# A nanobody against the RelE toxin

The target is the addiction module toxin RelE from an unclassified Bacteroides: MIRRIIFHKHHFLEFYQNLDSEVQEKIEYVFYIIRNSEIIPSKFFKSLEGAEGLYEIRIQFSNNIFRIFCFFDEDHIVILLHGLQKKSQKLLKKEIIKAAYLRQEYYREKGIKKS

The starting nanobody, numbered sequentially along its chain, is: EVQLVESGGGLVQPGGSLRLSCAASGFTFSHYLMSWVRQAPGKGLEWVSYILARGVLTNYADSVKGRFTISRDNSKNTLYLQMNSLRAEDTASYYCARGLLSDPERLVWGQGTLVTVSS

Co-folded model of the target and the binder:
């Protein structure tokens, strides 16, 4: 195992539990790749333009695209923020802003625990 | 009908270990994330651990991290909780649940099994 995946609160889990089982299986397959592969194929993992340090985990199943926003804490720790199934670019921008807010929340809470 | 039946609770001394089991029926177990929830006497419900449907990722409450291990055997439709280094504050009824405590409308849970940690 090269990387750890950690959930920030329950946002990802709430998204995940509403998905069809085949999508869940594909998500867990991609998580396995992220945890164990030295190089993550770009079809599964992309940096977000205009949102420095944010990434999306991208899952395609049939005609649907699912996106899970995340970032790296301490190089090898992937923090999952939230997920969506939307094709609209307008909604994507709003969800990236939400992801940036969740990352800020994560660091605020991490600072409290360290103090 | 969906059923979750917990077992393995009992009386144990501090520092001891117990393994809880949850037998699931009436649904396709391998399609659902599962959790353990507990309720100490006179207190509210507290989530303990979550596990994804295929078991790829797990998560724990800070109060049990490093001492408890959640696992599942999808071939046996069974969820487990290995509890080590038990403390008096772990005394509670432990519930197997399908779903998340934060989403109570979808939550399905069993009758629970009592764990008492006492000298």
């Amino acid at each position: 195992m090269i990387r750890r995946i950690i959930f920030h609160k329950h946002h990802f889990l709430e998204f995940y539990q509403n998905l069809d089982s085949e999508v869940q299986e594909k998500i867990e397959y991609v998580f396995y790749i992220i945890r164990n592969s030295e190089i993550i194929p770009s079809k599964f993992f992309k940096s977000l333009e205009g949102a420095e340090g944010l990434y999306e985990i991208r899952i395609q199943f049939s005609n649907n695209i699912f996106r899970i926003f995340c970032f790296f804490d301490e190089d090898h720790i992937v923090i999952l923020l939230h997920g969506l199934q939307k094709k609209s670019q307008k909604l994507l921008k709003k969800e990236i802003i939400k992801a940036a807010y969740l990352r800020q929340e994560y660091y605020r809470e991490k600072g409290i625990k360290k103090s | 009908e969906v059923q979750l039946v917990e077992s393995g609770g009992g009386l144990v001394q501090p520092g001891g270990s117990l393994r809880l089991s949850c037998a699931a029926s009436g649904f396709t177990f391998s399609h659902y994330l599962m959790s353990w929830v507990r309720q100490a006497p006179g207190k509210g419900l507290e989530w303990v651990s979550y596990i994804l449907a295929r078991g790829v990722l797990t998560n724990y409450a800070d109060s049990v991290k490093g001492r408890f291990t959640i696992s599942r055997d999808n071939s046996k439709n069974t969820l487990y909780l290995q509890m080590n280094s038990l403390r008096a504050e772990d005394t509670a009824s432990y519930y197997c649940a399908r779903g998340l405590l934060s989403d109570p409308e979808r939550l399905v849970w069993g009758q629970g099994t009592l764990v008492t940690v006492s000298s």

All structures and binding effects here are computed predictions, not experimental measurements.

## CDR3 and its neighbors

Should G99F with S102T be considered a downgrade from the starting design? Yes, a large predicted downgrade. Binder Gly99 grazes target Gln17 and Ser102 hydrogen-bonds to target Glu14, whereas the variant cannot be placed reliably. A ring replacing glycine may crowd the loop, but the two effects cannot be separated. The starting design remains the current lead.

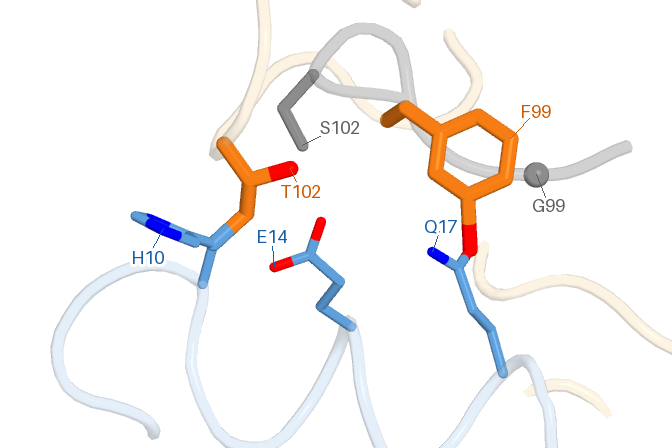
G99F and S102T near target His10, Glu14 and Gln17, with old side chains gray, new ones orange and target residues blue. Here and below, any dashes link polar atoms that lie close in one sampled model; the text goes by what most predictions agree on, which may be fewer bonds.

Is the Y32H, D103N variant a poorer binder than the current lead? No, it is predicted to be equivalent, and is not kept. Binder position 32 has no consistent contact either way. Asn103 gives up the aspartate's hydrogen bond to target Gln17, suggesting that this bond contributes little.

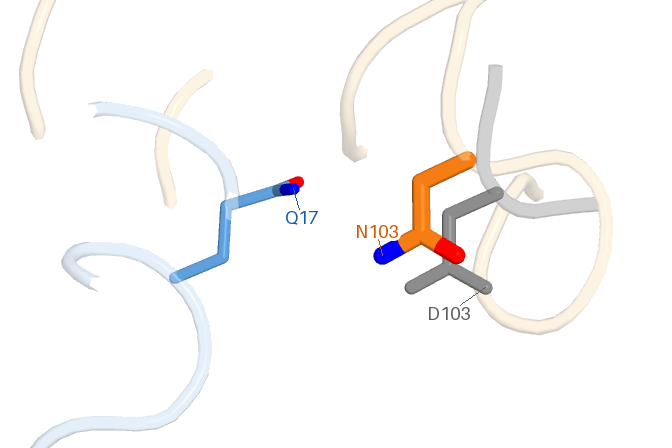
D103N beside target Gln17.

## CDR2 and the surrounding loops

Is R54F with D103W bad news for binding? No, the prediction is good news, and this becomes the current lead. Binder Arg54 had a salt bridge to target Glu25 and a hydrogen bond to Ser21. Phe54 instead lies against target Ser21, Gln24, Glu25 and Glu28, while Trp103 trades the bond to Gln17 for packing on target His10 and Glu14. Even polar side chains have carbon surfaces that rings can cover, which may explain the pair's gain.

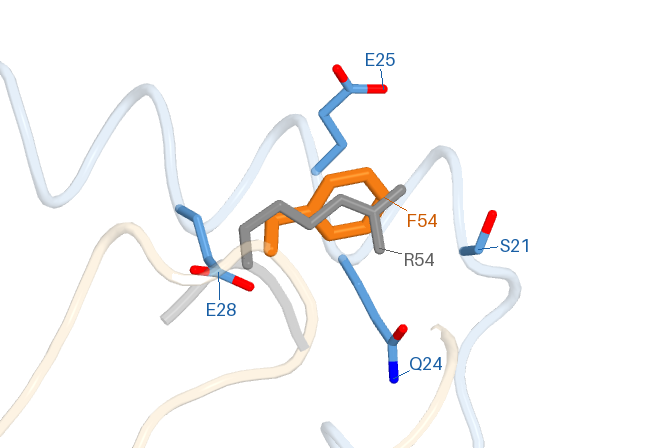
R54F among target Ser21, Gln24, Glu25 and Glu28.

Does Y32S with F54S sacrifice binding strength? Yes, predicted strength falls, so the current lead stands. Binder Ser54 adds a hydrogen bond to target Glu28, but of the ring's packing retains only Glu25. Position 32 still just brushes target Gln17. The new bond may be too little compensation for the lost surface.

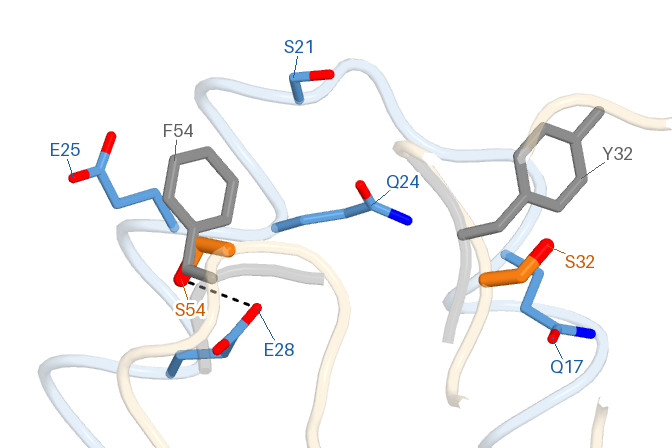
F54S and Y32S with target Gln17, Ser21, Gln24, Glu25 and Glu28.

Does F54Y with L57E reduce the binder's hold? Yes, the modelled hold drops sharply, with no trustworthy pose, and the pair is discarded. Binder Leu57 had nestled against target Ile5, Phe7, Phe31 and Arg35. A charge in that mostly oily patch is a plausible cause, though the hydroxyl added to Phe54 could also interfere.

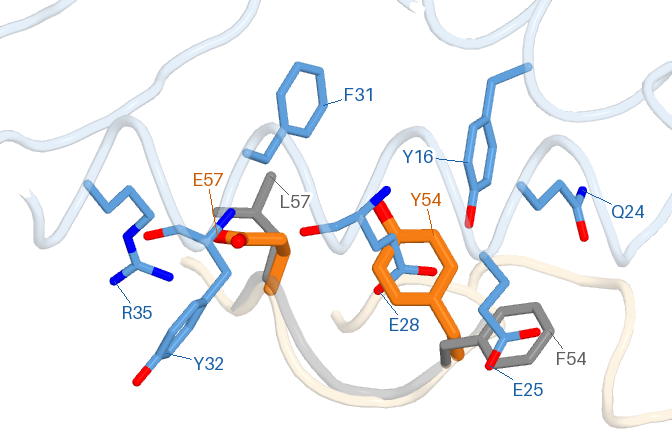
L57E and F54Y, overlaid on the earlier pose, near target Glu25, Glu28, Phe31 and Arg35.

Is V56I with W103H a downgrade? Yes, a predicted downgrade, and it is left behind. Binder Ile56 repeats valine's contacts, including packing on target Glu28 and Tyr32. His103 keeps target Glu14 but loses His10, so the smaller ring is the likelier cause.

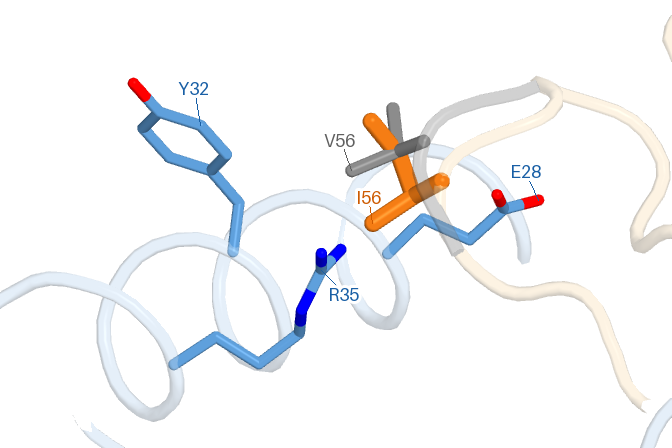
V56I beside target Glu28, Tyr32 and Arg35.

Does Y32F with Y50E make a poorer binder? No, the two are modelled as equivalent, and the current lead stays. Binder Glu50 exchanges tyrosine's packing on target Phe7 for a hydrogen bond to His10 and packing on Leu13. Phe32 loses only a faint touch on target Gln17. The changes seem to balance.

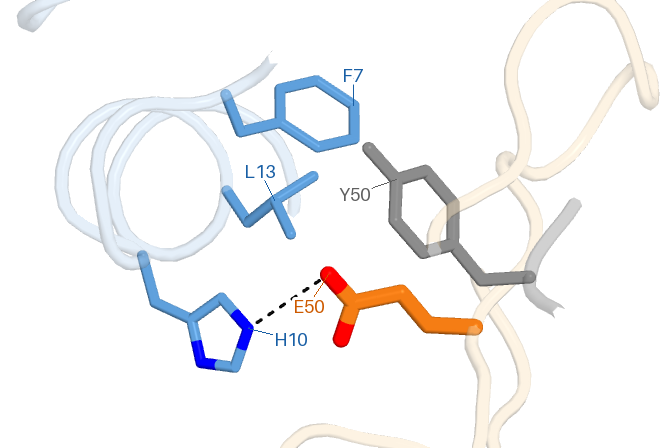
Y50E with target Phe7, His10 and Leu13.

Is Y32S with L52I bad news? Yes, predicted binding declines, and neither is kept. Binder Ile52 gains target Phe7 and Phe31 but leaves Tyr16, and Ser32 drifts from target Gln17. Backbone hydrogen bonds from binder His31 and Leu33 to target Gln17, and from Ala53 to Tyr16, disappear. Either substitution might be shifting the loops.

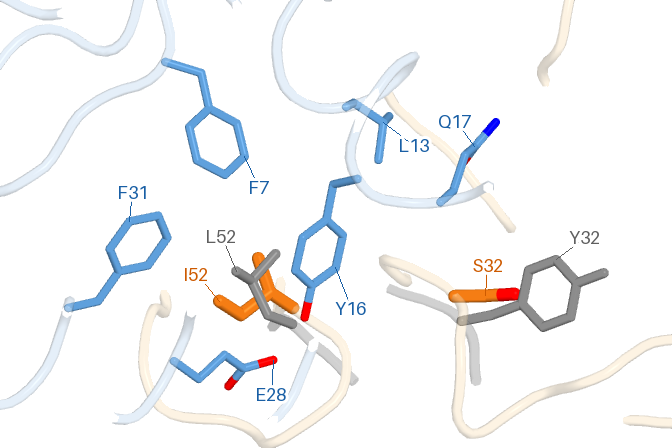
L52I and Y32S near target Phe7, Tyr16, Gln17 and Phe31.

## The loop edges and the target helices

Does S30N with S102I sacrifice strength? No, computed strength is preserved, and the current lead is unchanged. Binder Asn30 skims target Ser21 and Gln24, where serine made no lasting contact, and Ile102 turns a light touch on target His10 into packing. The same backbone bonds to target Gln17 vanish here too, so their loss need not be costly.

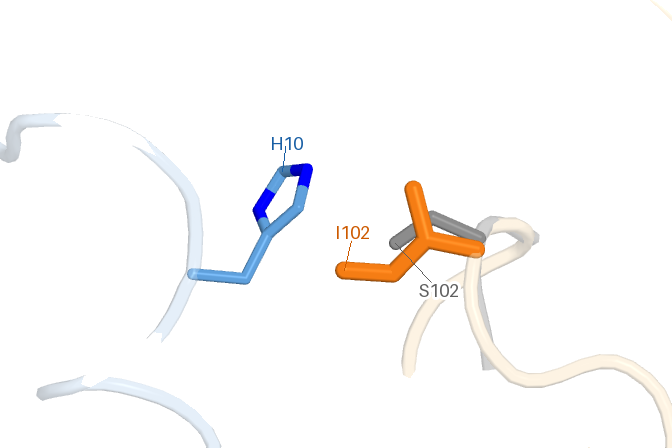
S102I beside target His10, with the old binder overlaid on the new pose.

Does L33N with G55F loosen the hold? Yes, greatly in the prediction, which finds no dependable pose, so both are dropped. Binder Leu33 had packed on target Leu13 and Gln17, and Gly55 sat just by target Glu28. Asparagine removes hydrophobic surface, while phenylalanine may not fit a turn built on glycine.

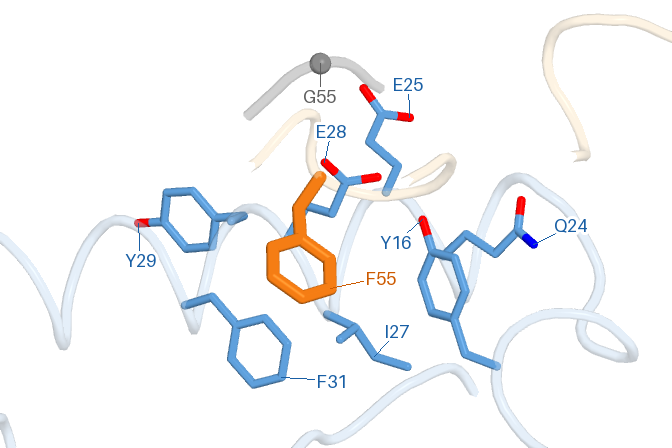
G55F, overlaid on the earlier pose, near target Gln24, Glu25, Glu28 and Tyr29.

Should V56M with L100V count as a downgrade? No, it is a predicted upgrade and becomes the current lead. Binder Met56 retains valine's contacts with target Glu28, Tyr32 and Arg35 and also reaches Tyr29. Val100 packs on target Leu13 just as leucine did. Methionine's flexible reach toward another aromatic ring is the more evident explanation, although this step does not isolate it.

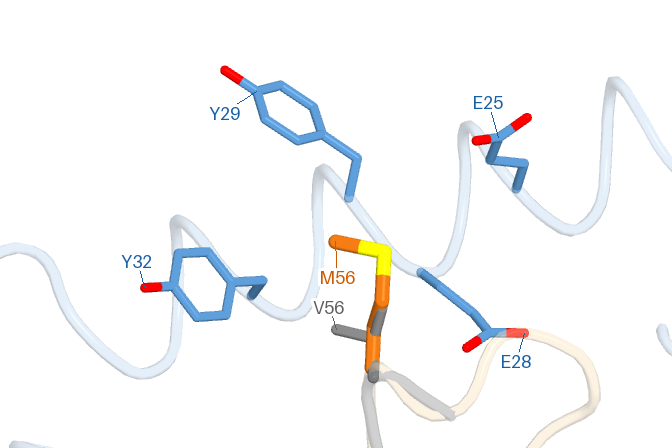
V56M with target Glu25, Glu28, Tyr29 and Tyr32.

Is the V100L, S102D variant a poorer binder? No, it is predicted to be better, and it takes over as the current lead. The restored binder Leu100 now spans target Phe7 as well as Leu13. Asp102, like serine, only grazes target Lys9 and His10. Added packing or attraction to the nearby lysine could help, though no salt bridge appears.

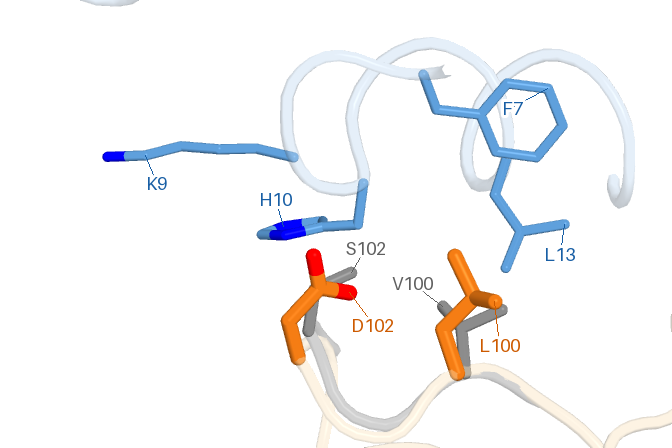
V100L and S102D with target Phe7, Lys9, His10 and Leu13.

## The hydrophobic patch and its rim

Is L57V with W103Y bad news? Yes, the model shows weaker binding, and the pair is set aside. The shorter binder Val57 keeps target Phe31 and Arg35 but no longer reaches Ile5 or Phe7. Tyr103 holds target His10 and gains Lys9, losing Leu13 and Glu14. A new salt bridge from binder Arg106 to target Glu14 apparently cannot make up the difference.

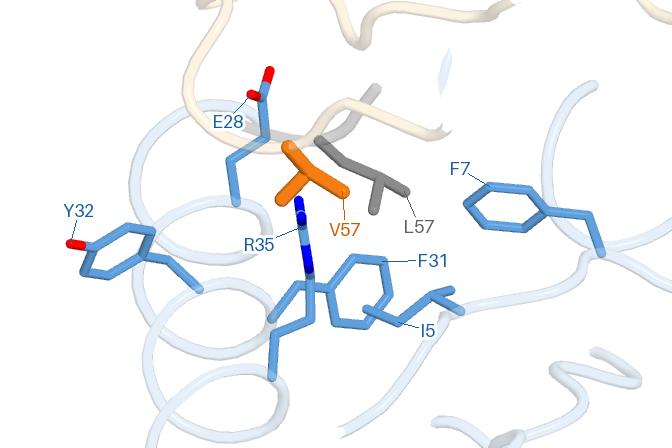
L57V near target Ile5, Phe7, Phe31 and Arg35.

Does L33K with L57H sacrifice strength? Yes, a great deal of predicted strength, so the current lead stands. Binder Lys33 keeps target Leu13 and hydrogen-bonds to Gln17, but loses Phe7. His57 keeps target Ile5, Phe7 and Phe31 while losing Arg35. Much of the contact survives, so the cost may lie in burying polar groups against hydrophobic ones.

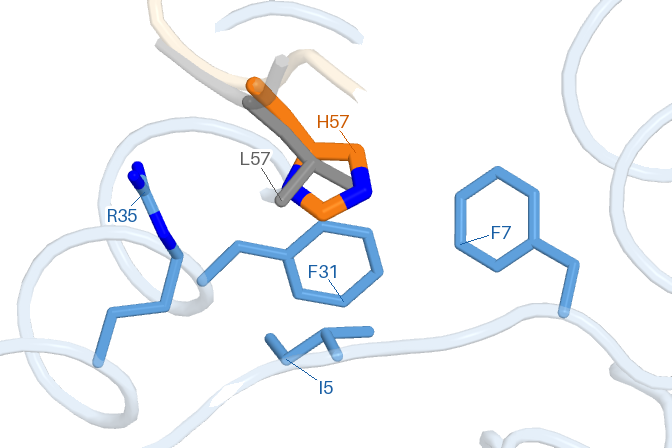
L57H with target Ile5, Phe7, Phe31 and Arg35.

Does H31R with F54P weaken the hold? Yes, the expected hold is far weaker, and neither is carried forward. Binder Arg31 bonds to the backbone of target Leu19 but loses histidine's hydrogen bonds to Ser21 and Gln24. Pro54 packs only on target Glu28 and lacks the backbone NH that phenylalanine offers. Together they seem to release this stretch of helix.

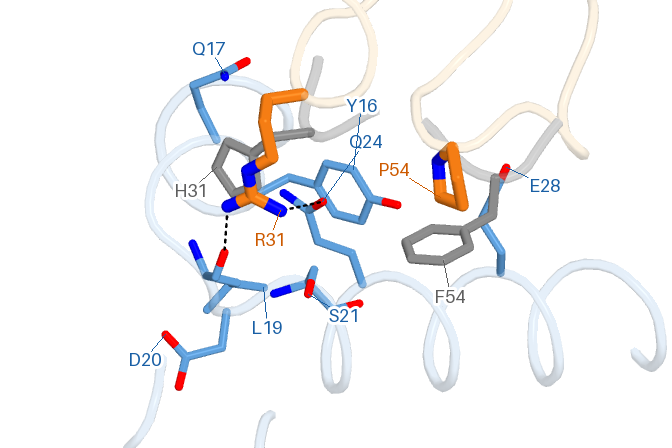
H31R and F54P near target Gln17, Leu19, Ser21, Gln24 and Glu28.

Is Y32A with W103F a downgrade? Yes, a large predicted one, and it is not kept. Binder Tyr32 packs on target Gln17 in the current lead, and alanine loses that contact. Phe103 retains target His10 and Leu13 but swaps Glu14 for Lys9. These modest changes do not fully explain the drop; the tyrosine may also support its own loop.

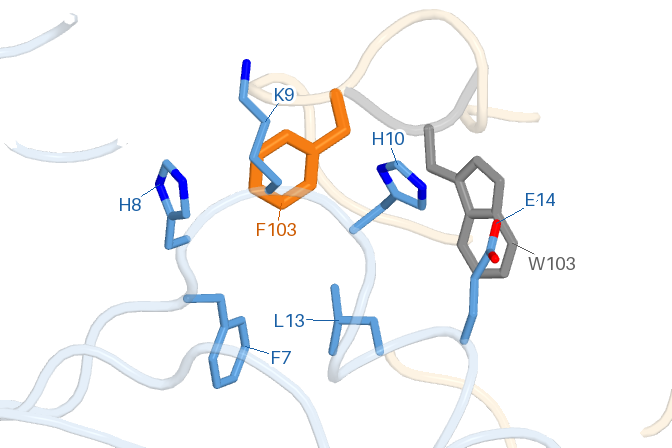
W103F near target Lys9, His10, Leu13 and Glu14.

Does L52P with M56R make a poorer binder? Yes, a much poorer one by prediction, so the current lead stays. Binder Pro52 keeps target Glu28 but loses Phe7, Tyr16 and Phe31. Arg56 forms a salt bridge with target Glu25 while leaving Tyr29 and Tyr32. The charge pair seems a poor exchange for so much aromatic contact, and proline may also distort the backbone.

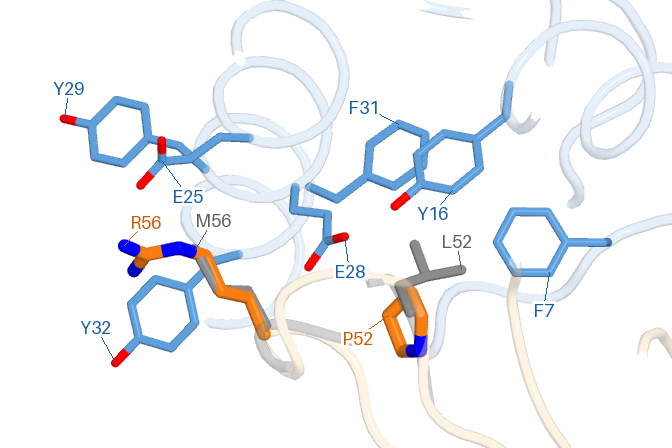
M56R and L52P near target Phe7, Tyr16, Glu25, Tyr29, Phe31 and Tyr32.

Is M56A with W103N bad news? Yes, computed binding weakens, and both are dropped. Binder Ala56 keeps its backbone bond to target Glu28 and adds one to Arg35, but cannot reach Tyr29 or Tyr32. Asn103 retains only target His10. Both smaller side chains probably leave useful surface uncovered.

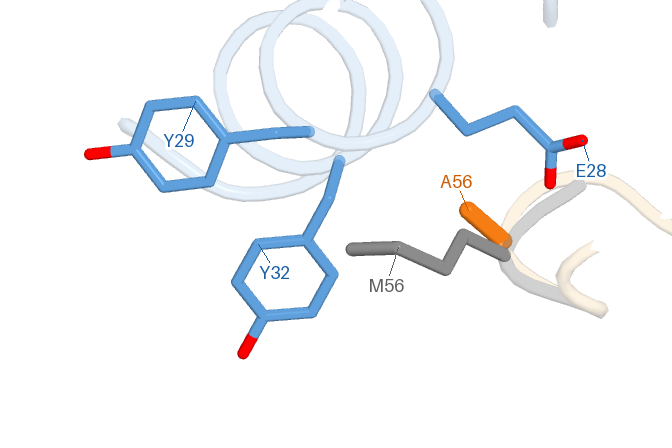
M56A with target Glu28, Tyr29 and Tyr32.

## What this target wants

The best design carries R54F, V56M, S102D and D103W, and is predicted to bind far better than the start, with a confidently modelled interface: EVQLVESGGGLVQPGGSLRLSCAASGFTFSHYLMSWVRQAPGKGLEWVSYILAFGMLTNYADSVKGRFTISRDNSKNTLYLQMNSLRAEDTASYYCARGLLDWPERLVWGQGTLVTVSS

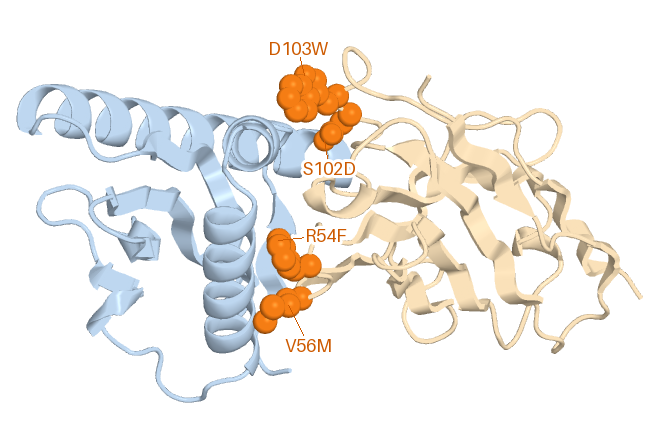
The final complex, with the target pale blue, the binder pale orange and side chains that differ from the start as orange spheres.

The predictions favor broad hydrophobic coverage, though substitutions came in pairs and individual roles remain inferences. Leucines at binder positions 33, 52, 57 and 100 surround target Phe7 and between them cover Ile5, Leu13, Tyr16 and Phe31. Position 54 appears to suit a phenylalanine along the target helix from Ser21 to Glu28, position 56 a long nonpolar chain reaching target Tyr29 and Tyr32, and position 103 a tryptophan over target His10, Leu13 and Glu14.

The favored polar contacts are binder His31 bonding to target Ser21 and Gln24, and the CDR2 backbone bonding to target Tyr16 and Glu28. An aromatic ring at binder position 32 looks worth keeping, while positions 30, 50 and 102 seem more tolerant.

The models argue against polar or charged residues at binder positions 33 and 57, bulky rings replacing Gly55 or Gly99, prolines at 52 or 54, and trading away packing for a new hydrogen bond or salt bridge.